Mutating a nanobody against soluble cytochrome b562

The target was soluble cytochrome b562: MKRLSSALLPLLAVLLTAPATARDLSEDMDMIAANYSAVLHADNPDTLKQALADMHAAAKDAREATPPKLRGQAPDSPQMQDYRRGIDTLLGQIEQAQTRVDHGDVQGAKQIAGHFKQTRDENHAKFR

The starting nanobody, numbered sequentially along its chain, was: EVQLVESGGGLVQAGGSLRLSCVASGIIIEDDTIAWYRQPPGNERDWVATIINRYVLRADSVKGRFTVSRDNAKNTLYLQMNSLEPEDTATYYCWDQDDEIWGQGTLVTVSS

Here is the predicted structure of the unmutated complex.
Amino acid sequence: MKRLSSALLPLLAVLLTAPATARDLSEDMDMIAANYSAVLHADNPDTLKQALADMHAAAKDAREATPPKLRGQAPDSPQMQDYRRGIDTLLGQIEQAQTRVDHGDVQGAKQIAGHFKQTRDENHAKFR
Amino acid sequence: EVQLVESGGGLVQAGGSLRLSCVASGIIIEDDTIAWYRQPPGNERDWVATIINRYVLRADSVKGRFTVSRDNAKNTLYLQMNSLEPEDTATYYCWDQDDEIWGQGTLVTVSS
């Protein structure tokens, strides 16, 4: 009887190959874009809260990423600082929308969300 | 010139299935953020699902019953609706977020 077959956990090897810290920024942007649709048009406050939280988490992760156009630059380069400033603007807008939903102002949150696309697109032009 | 055209709506009994199509022309929807919305009669438009690349996000009310897929060769987005309920009765629209274009809608009626 071979009890060591379960100890050869190839799943452990998969866990050890977790992605490097240089995350795929495109995944963060996809998550932001997908949740933006939900924020814009969902009327359920719980749906809005969840979508805004997911957007916020993805934007925070994107803030720590390096855009492809800026690869090879120092982490504190002026271009990297400008990139993070654009993400910080988006984060501020998401946080304002979260505050509106927390106070029961769904329509105010959606009005703020109308600005997310412009903010994302302006930052997108800087690095891609 | 640029259009999204939905089709596949109709009358179906509760528990039934329908597949809606959204055919794009004048734009290429590969890698675009595309969403399905629905407007119940006399009510506001409500979000149903969004697809971008390999991510699909669905409203909780349709999770597990509706599936979104894309056929890039046909420039077409699909909404597979299973286990339909009378509350799913609505005009269904597709929307291209990147170009901000709506389709004309297709009516789905679910009878009890």

No experiment stands behind the structures or binding outcomes given here; all are computed predictions.

The first mutant changed Gln97 to Met and Asp98 to Glu in the nanobody's CDR3, and the predicted outcome for engagement of the target was an improvement. Gln97 had rested against target Tyr36 and hydrogen bonded to target Ser37. Methionine gave up that bond but laid its flexible, nonpolar chain across both Ala33 and Tyr36 of the target helix, while binder Thr50 took up a hydrogen bond to the serine and binder Trp47 lost contact with it. Asp98 had had no steady partner, whereas the longer glutamate formed a salt bridge with target Arg120. Either mutation could have supplied the gain, and both were carried forward in the current lead.

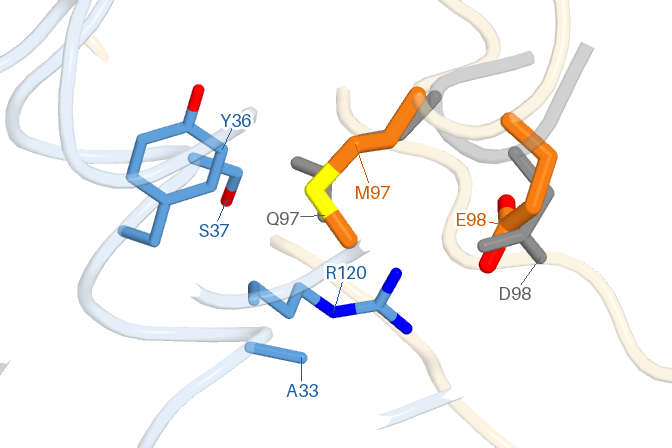
Gln97 to Met and Asp98 to Glu, with old side chains in gray, new ones in orange, and target Ala33, Tyr36, Ser37 and Arg120 in blue. These views use one predicted model apiece and draw its polar contacts as dashes; some don't hold up in repeat predictions, and the text doesn't count them.

Changing Thr50 to Ile in CDR2 together with Met97 to Phe was expected to weaken binding greatly. Thr50 had touched target Ala34 while bonding to target Ser37, and isoleucine has no hydroxyl for that bond. A rigid ring may also have fitted poorly where methionine had followed the helix. The mutant could not be placed reliably on the target, so both explanations were inferences.

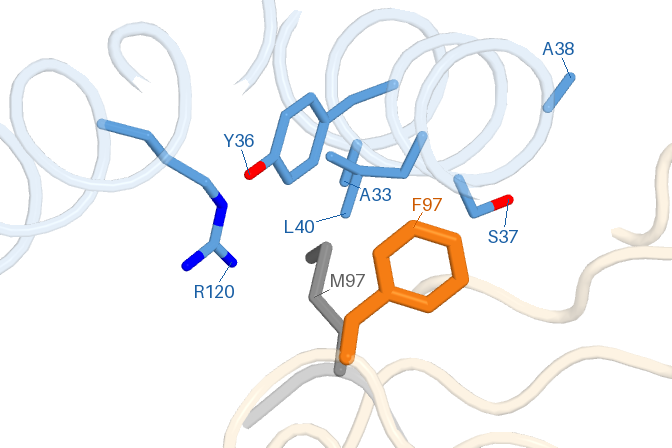
Met97 to Phe, overlaid on the earlier design's pose, near target Ala33, Tyr36, Ser37 and Leu40.

Against the current lead, Thr33 to Ile in CDR1 with Thr50 to Val likely lost on binding, and by a wide margin. Binder residue 33 only grazed the target in either form. Valine, close to threonine in shape, kept the contact with target Ala34 but could not hydrogen bond to target Ser37, which bonded to binder Trp47 instead. The missing hydroxyl at position 50 was a plausible cause, although the two mutations were not separated.

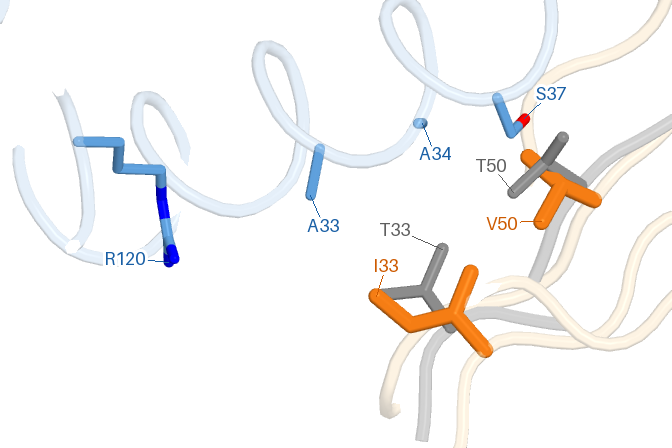
Thr33 to Ile and Thr50 to Val, with target Ala33, Ala34, Ser37 and Arg120.

With Glu100 to Asp in CDR3, one would have expected the nanobody to bind the target more tightly than the current lead did. Glu100 had lain against target Lys117 and formed a salt bridge with it. The shorter aspartate lost both interactions and only brushed target His41, and binder Met97 slipped off target Ala33. However, Tyr37 of the binder framework gained hydrogen bonds to the backbone of target Ala38 and His41, along with a contact to target Ala42. The benefit therefore seemed indirect, perhaps arising from a closer seating of the framework. This mutant became the current lead.

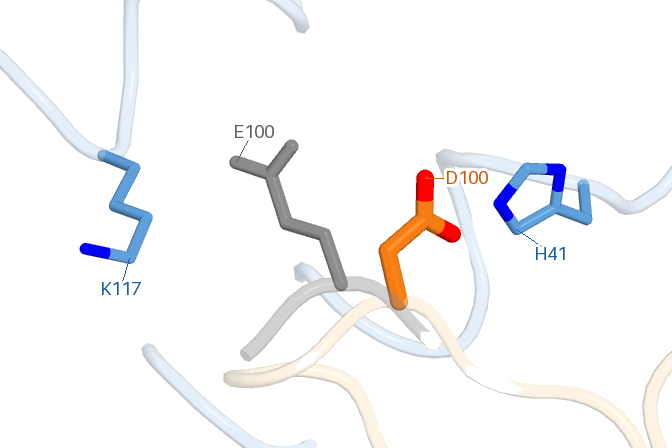
Glu100 to Asp, with target His41 and Lys117.

The binder with Trp95 to Tyr, also in CDR3, was predicted to underperform the current lead severely. The broad indole had covered target Ser37, Leu40 and His41. Tyrosine kept an aromatic ring there, yet no dependable model of the complex emerged, and the contacts did not establish why the cost was so large.

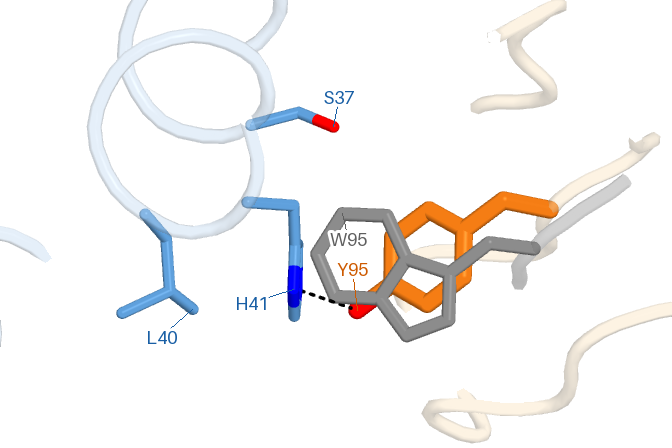
Trp95 to Tyr, with target Ser37, Leu40 and His41.

For Leu57 to Ile in CDR2 combined with Met97 to Ser, the computed outcome was a large loss of binding. Leu57 had sat against target Ala34 and Asn35, and Met97 by this stage lay against target Tyr36 and Ser37. The mutant's position on the target was uncertain. Moving the branch closer to the backbone at position 57, or removing most of the nonpolar chain at position 97, could have spoiled the fit to the helix.

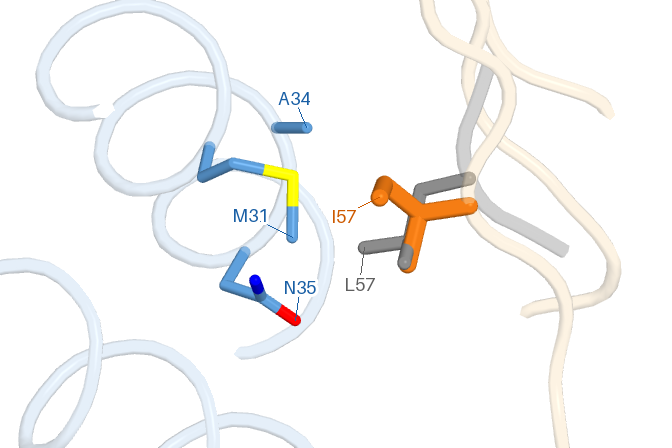
Leu57 to Ile, with target Met31, Ala34 and Asn35.

Thr50 to Val with Leu57 to Asn was expected to weaken binding sharply. Both original residues had touched target Ala34. The pair removed the hydroxyl that bonded to target Ser37 and put a polar amide where leucine had met the alanine's methyl group. Either change might have been harmful, but there was no trustworthy bound structure to examine.

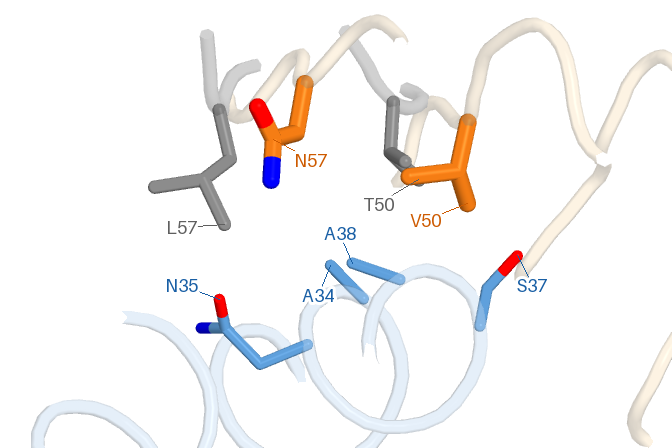
Thr50 to Val and Leu57 to Asn, with target Ala34, Asn35, Ser37 and Ala38.

Set against the current lead, Thr33 to Glu with Asn53 to His likely lost heavily on binding. Asn53, in CDR2, had nestled against target Asp30 and hydrogen bonded to it, while Thr33 had skimmed target Ala33 and Ser37. Histidine may not have reproduced the amide's geometry, and glutamate may have brought negative charge too near that aspartate. The new contacts could not be determined.

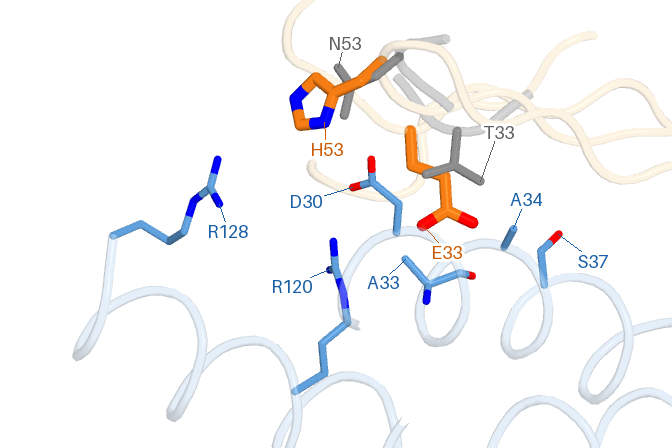
Thr33 to Glu and Asn53 to His, with target Asp30, Ala33, Ser37 and Arg120.

One would have expected the single mutant Thr33 to Tyr to bind far more weakly than the current lead. Threonine had made only glancing contact with target Ala33 and Ser37, but tyrosine left the complex without a well-defined arrangement. Since every replacement tried here was larger than threonine, limited room beside the helix was a reasonable inference.

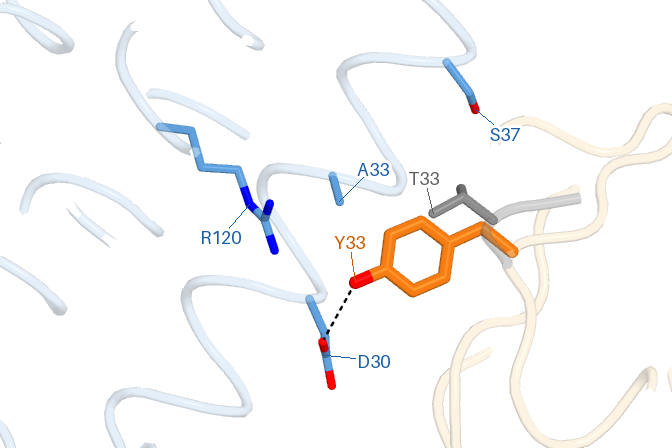
Thr33 to Tyr, with target Asp30, Ala33, Ser37 and Arg120.

The binder with Ile52 to His and Leu57 to His fell far short of the current lead in predicted binding. These aliphatic CDR2 residues had leaned on the target helix, Ile52 at Asp30 and Leu57 at Ala34 and Asn35. Flat, polar imidazoles may have matched that surface poorly, though the mutant yielded no credible placement from which to judge either one.

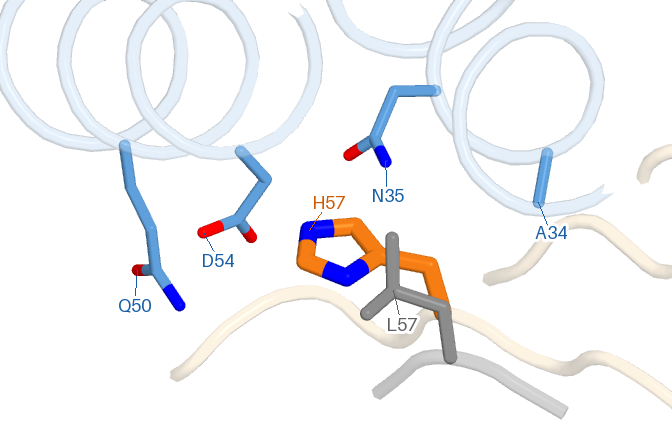
Leu57 to His, with target Ala34, Asn35, Gln50 and Asp54.

The modelled outcome of Leu57 to Met alone was a steep loss in engagement of the target. Methionine preserved the hydrophobic character and roughly the volume of the side chain that had met target Ala34 and Asn35, yet the binding mode became uncertain. This suggested that the site depended on the particular forked shape of leucine.

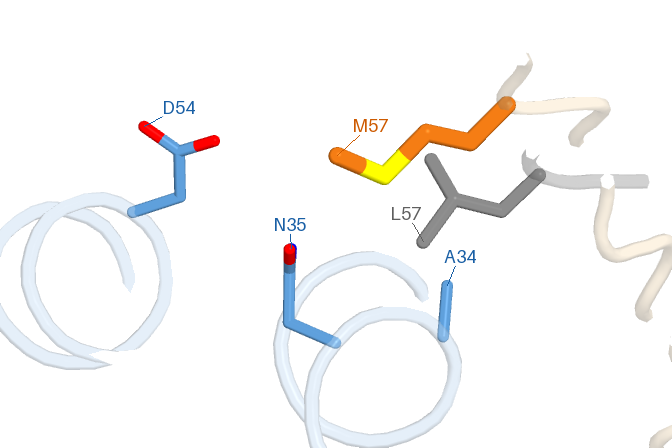
Leu57 to Met, with target Ala34, Asn35 and Asp54.

Thr50 to Asp was expected to leave binding much weaker. Threonine had offered both a contact for target Ala34 and a neutral hydrogen bonding partner for target Ser37. Aspartate can accept hydrogen bonds, but stripping water from a carboxylate is costly, and that may explain why no convincing complex was found.

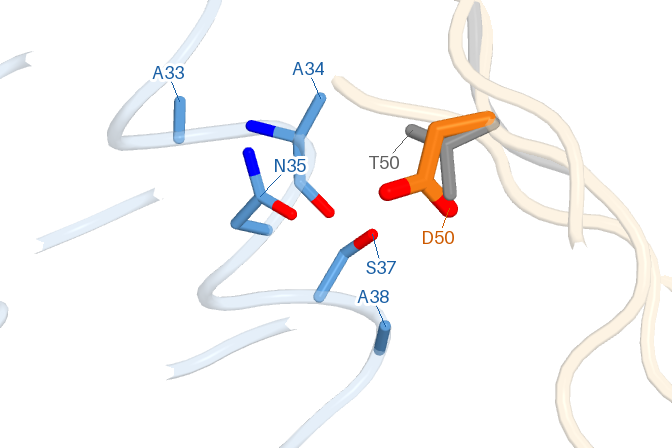
Thr50 to Asp, overlaid on the earlier design's pose, near target Ala33, Ala34, Ser37 and Ala38.

Compared with the current lead, Ala35 to Lys in CDR1 likely lost a great deal of binding. The alanine's methyl group had only just reached target Ser37. A long, charged side chain probably had too little room against the helix, although the mutant's own contacts remained unresolved.

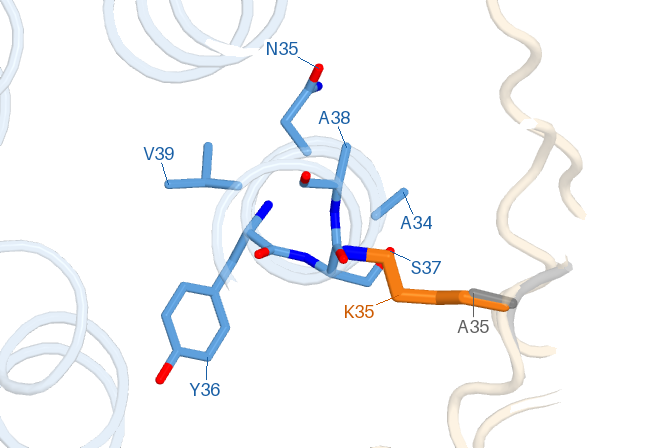
Ala35 to Lys, overlaid on the earlier design's pose, near target Ala34, Tyr36, Ser37 and Ala38.

Given Thr50 to Lys and Trp95 to Phe, one would have expected much weaker binding than that of the current lead. Lysine replaced the compact partner of target Ala34 and Ser37 with a long cation, and phenylalanine reduced the ring that had reached target Leu40 and His41. No reliable bound orientation resulted. Both positions had already proved sensitive to single mutations, so neither change could be singled out.

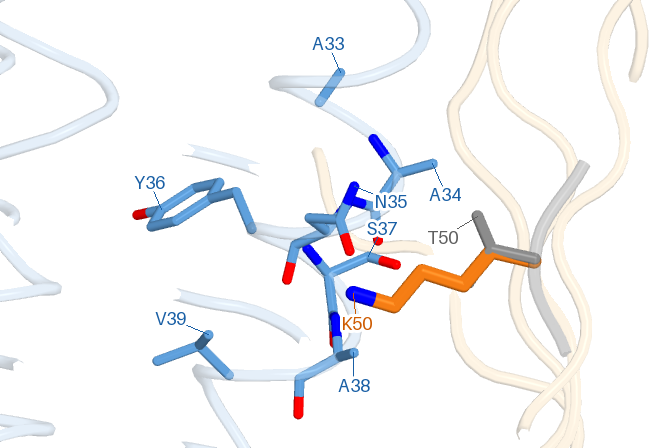
Thr50 to Lys, overlaid on the earlier design's pose, near target Ala33, Ala34, Ser37 and Ala38.

The binder with Ile52 to Val and Trp95 to Arg was predicted to outbind the current lead. Valine kept the contact with target Asp30 using a smaller aliphatic group, while arginine made only light contact with target Leu40 and His41. Binder Thr33 now settled against target Ala33. Binder Tyr37 came to rest on target Ser37, giving up its backbone hydrogen bonds to target Ala38 and His41 and its contact with target Ala42, and binder Asp46 drew near the like charge of target Asp43. These mixed changes did not readily explain the gain, but they showed that an aromatic residue at position 95 was dispensable in this setting. Both mutations passed into the current lead.

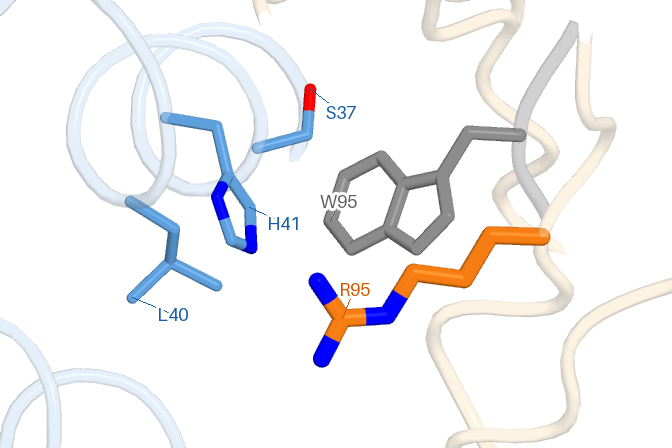
Trp95 to Arg, with target Ser37, Leu40 and His41.

For Leu57 to Phe, the predicted outcome was a major loss of binding. A bulky, flat ring replaced the branched chain beside target Ala34 and Asn35, and the nanobody could no longer be positioned with any assurance. As with methionine, hydrophobicity alone appeared insufficient at this site.

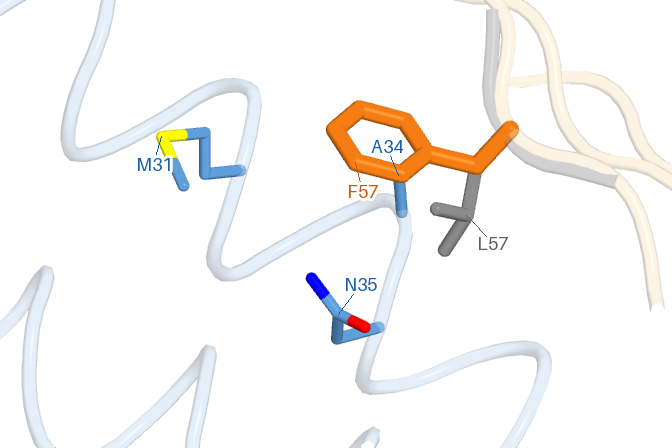
Leu57 to Phe, overlaid on the earlier design's pose, near target Met31, Ala34 and Asn35.

Val52 to Thr, together with the reversion of Met97 to Gln, was expected to weaken binding greatly. Threonine only skirted target Asp30 and Ala34. Glutamine left target Tyr36 and hydrogen bonded to target Ser37 and the backbone of target Ala33. The nanobody shifted as a whole, so that its Thr33 lost its seat on target Ala33, its Tyr37 traded packing for a hydrogen bond at target Ser37, and its Glu44 and Arg45 reached target Asp43 and the His41 backbone, respectively. The added polar contacts apparently did not repay the lost packing.

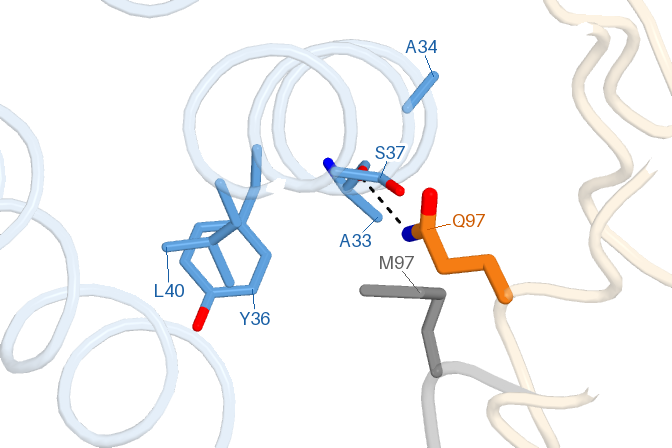
Met97 to Gln, with target Ala33, Ala34, Tyr36, Ser37 and Leu40.

Against the current lead, Tyr55 to Thr in CDR2 with Glu98 to Leu likely lost on binding by a large margin. The tyrosine had spanned target Asp30, Met31 and Ala34, whereas threonine scarcely reached the first two, and binder Leu57 picked up a contact with target Met31. Glu98, which by now made a backbone hydrogen bond with target Lys117 and lay near target Asp121, gave way to a leucine that hardly met the lysine. Any relief of charge repulsion seemed outweighed by loss of the ring, the hydrogen bond or both.

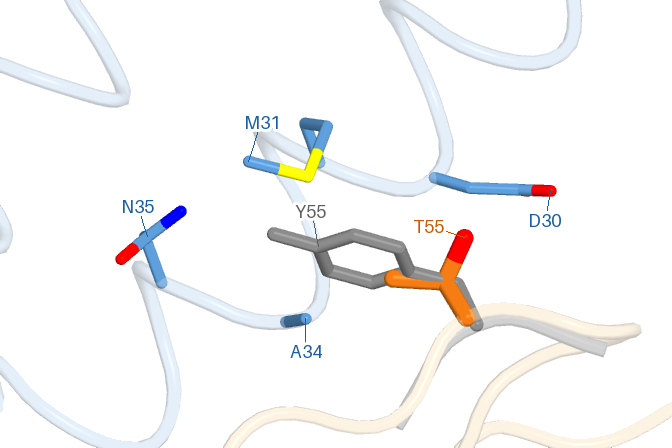
Tyr55 to Thr, with target Asp30, Met31, Ala34 and Asn35.

One would have expected the mutant with Ala35 to Ser and Tyr55 to Leu to bind more weakly than the current lead. Serine added a hydrogen bond to target Ser37, and binder Thr50 also closed against that residue. Leucine held on to target Asp30 and Met31 but lost target Ala34. The milder setback than in the preceding mutant was consistent with leucine preserving more of the tyrosine's coverage, though the accompanying mutations differed.

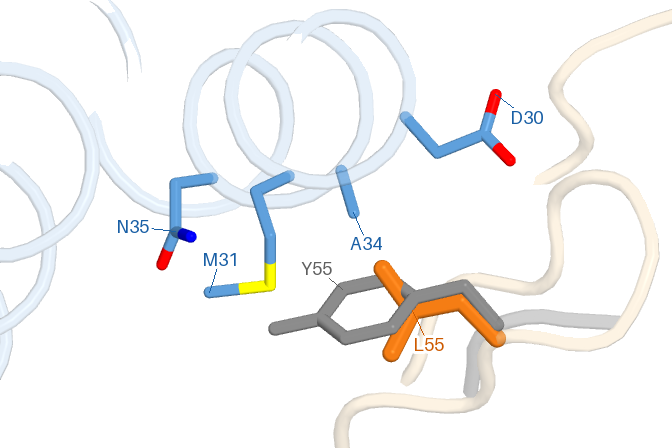
Tyr55 to Leu, with target Asp30, Met31, Ala34 and Asn35.

The best design overall thus carried Ile52 to Val, Trp95 to Arg, Gln97 to Met, Asp98 to Glu and Glu100 to Asp. It was predicted to bind far better than the starting nanobody, and its interface was modelled with confidence.

Its sequence was: EVQLVESGGGLVQAGGSLRLSCVASGIIIEDDTIAWYRQPPGNERDWVATIVNRYVLRADSVKGRFTVSRDNAKNTLYLQMNSLEPEDTATYYCRDMEDDIWGQGTLVTVSS

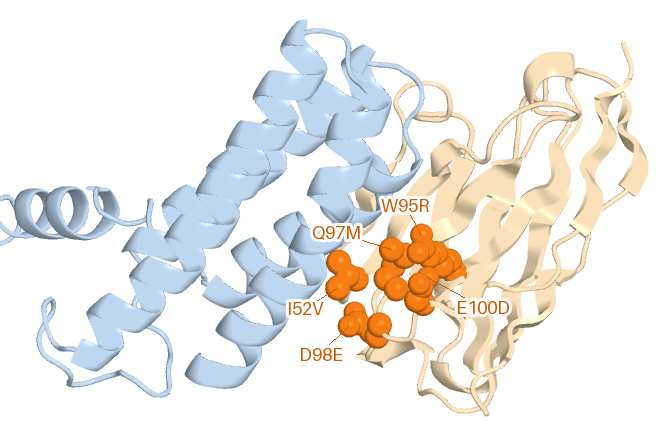
The whole final complex, with the target in pale blue, the binder in pale orange, and side chains that differ from the start as orange spheres.

Taken together, the predictions favored a binder that fitted closely along the target helix from Asp30 to His41. At one end, they preferred an aliphatic residue at binder position 52 and the amide of Asn53 against target Asp30, the broad ring of Tyr55 over target Asp30, Met31 and Ala34, and specifically leucine at position 57 against target Ala34 and Asn35. In the middle, they favored the small, neutral Thr50 bonding to target Ser37 and the flexible, nonpolar Met97 against target Tyr36. At the far end, the binder's framework aromatics Tyr37, Trp47 and Trp102, which were never varied, gathered around target Ser37, Ala38 and His41. In CDR3, the shorter acid was preferred at position 100 even at the price of a salt bridge, while Arg95 and Glu98 were favored only as members of pairs.

The predictions argued against bulky side chains at binder positions 33 and 35, against charge or loss of the hydroxyl at position 50, and against every tested substitute for Leu57. On the less direct evidence of paired mutations, they also discouraged shrinking Tyr55 or making positions 52 and 97 polar. Extra hydrogen bonds were not favored when they came at the expense of close packing on this alanine-rich helix.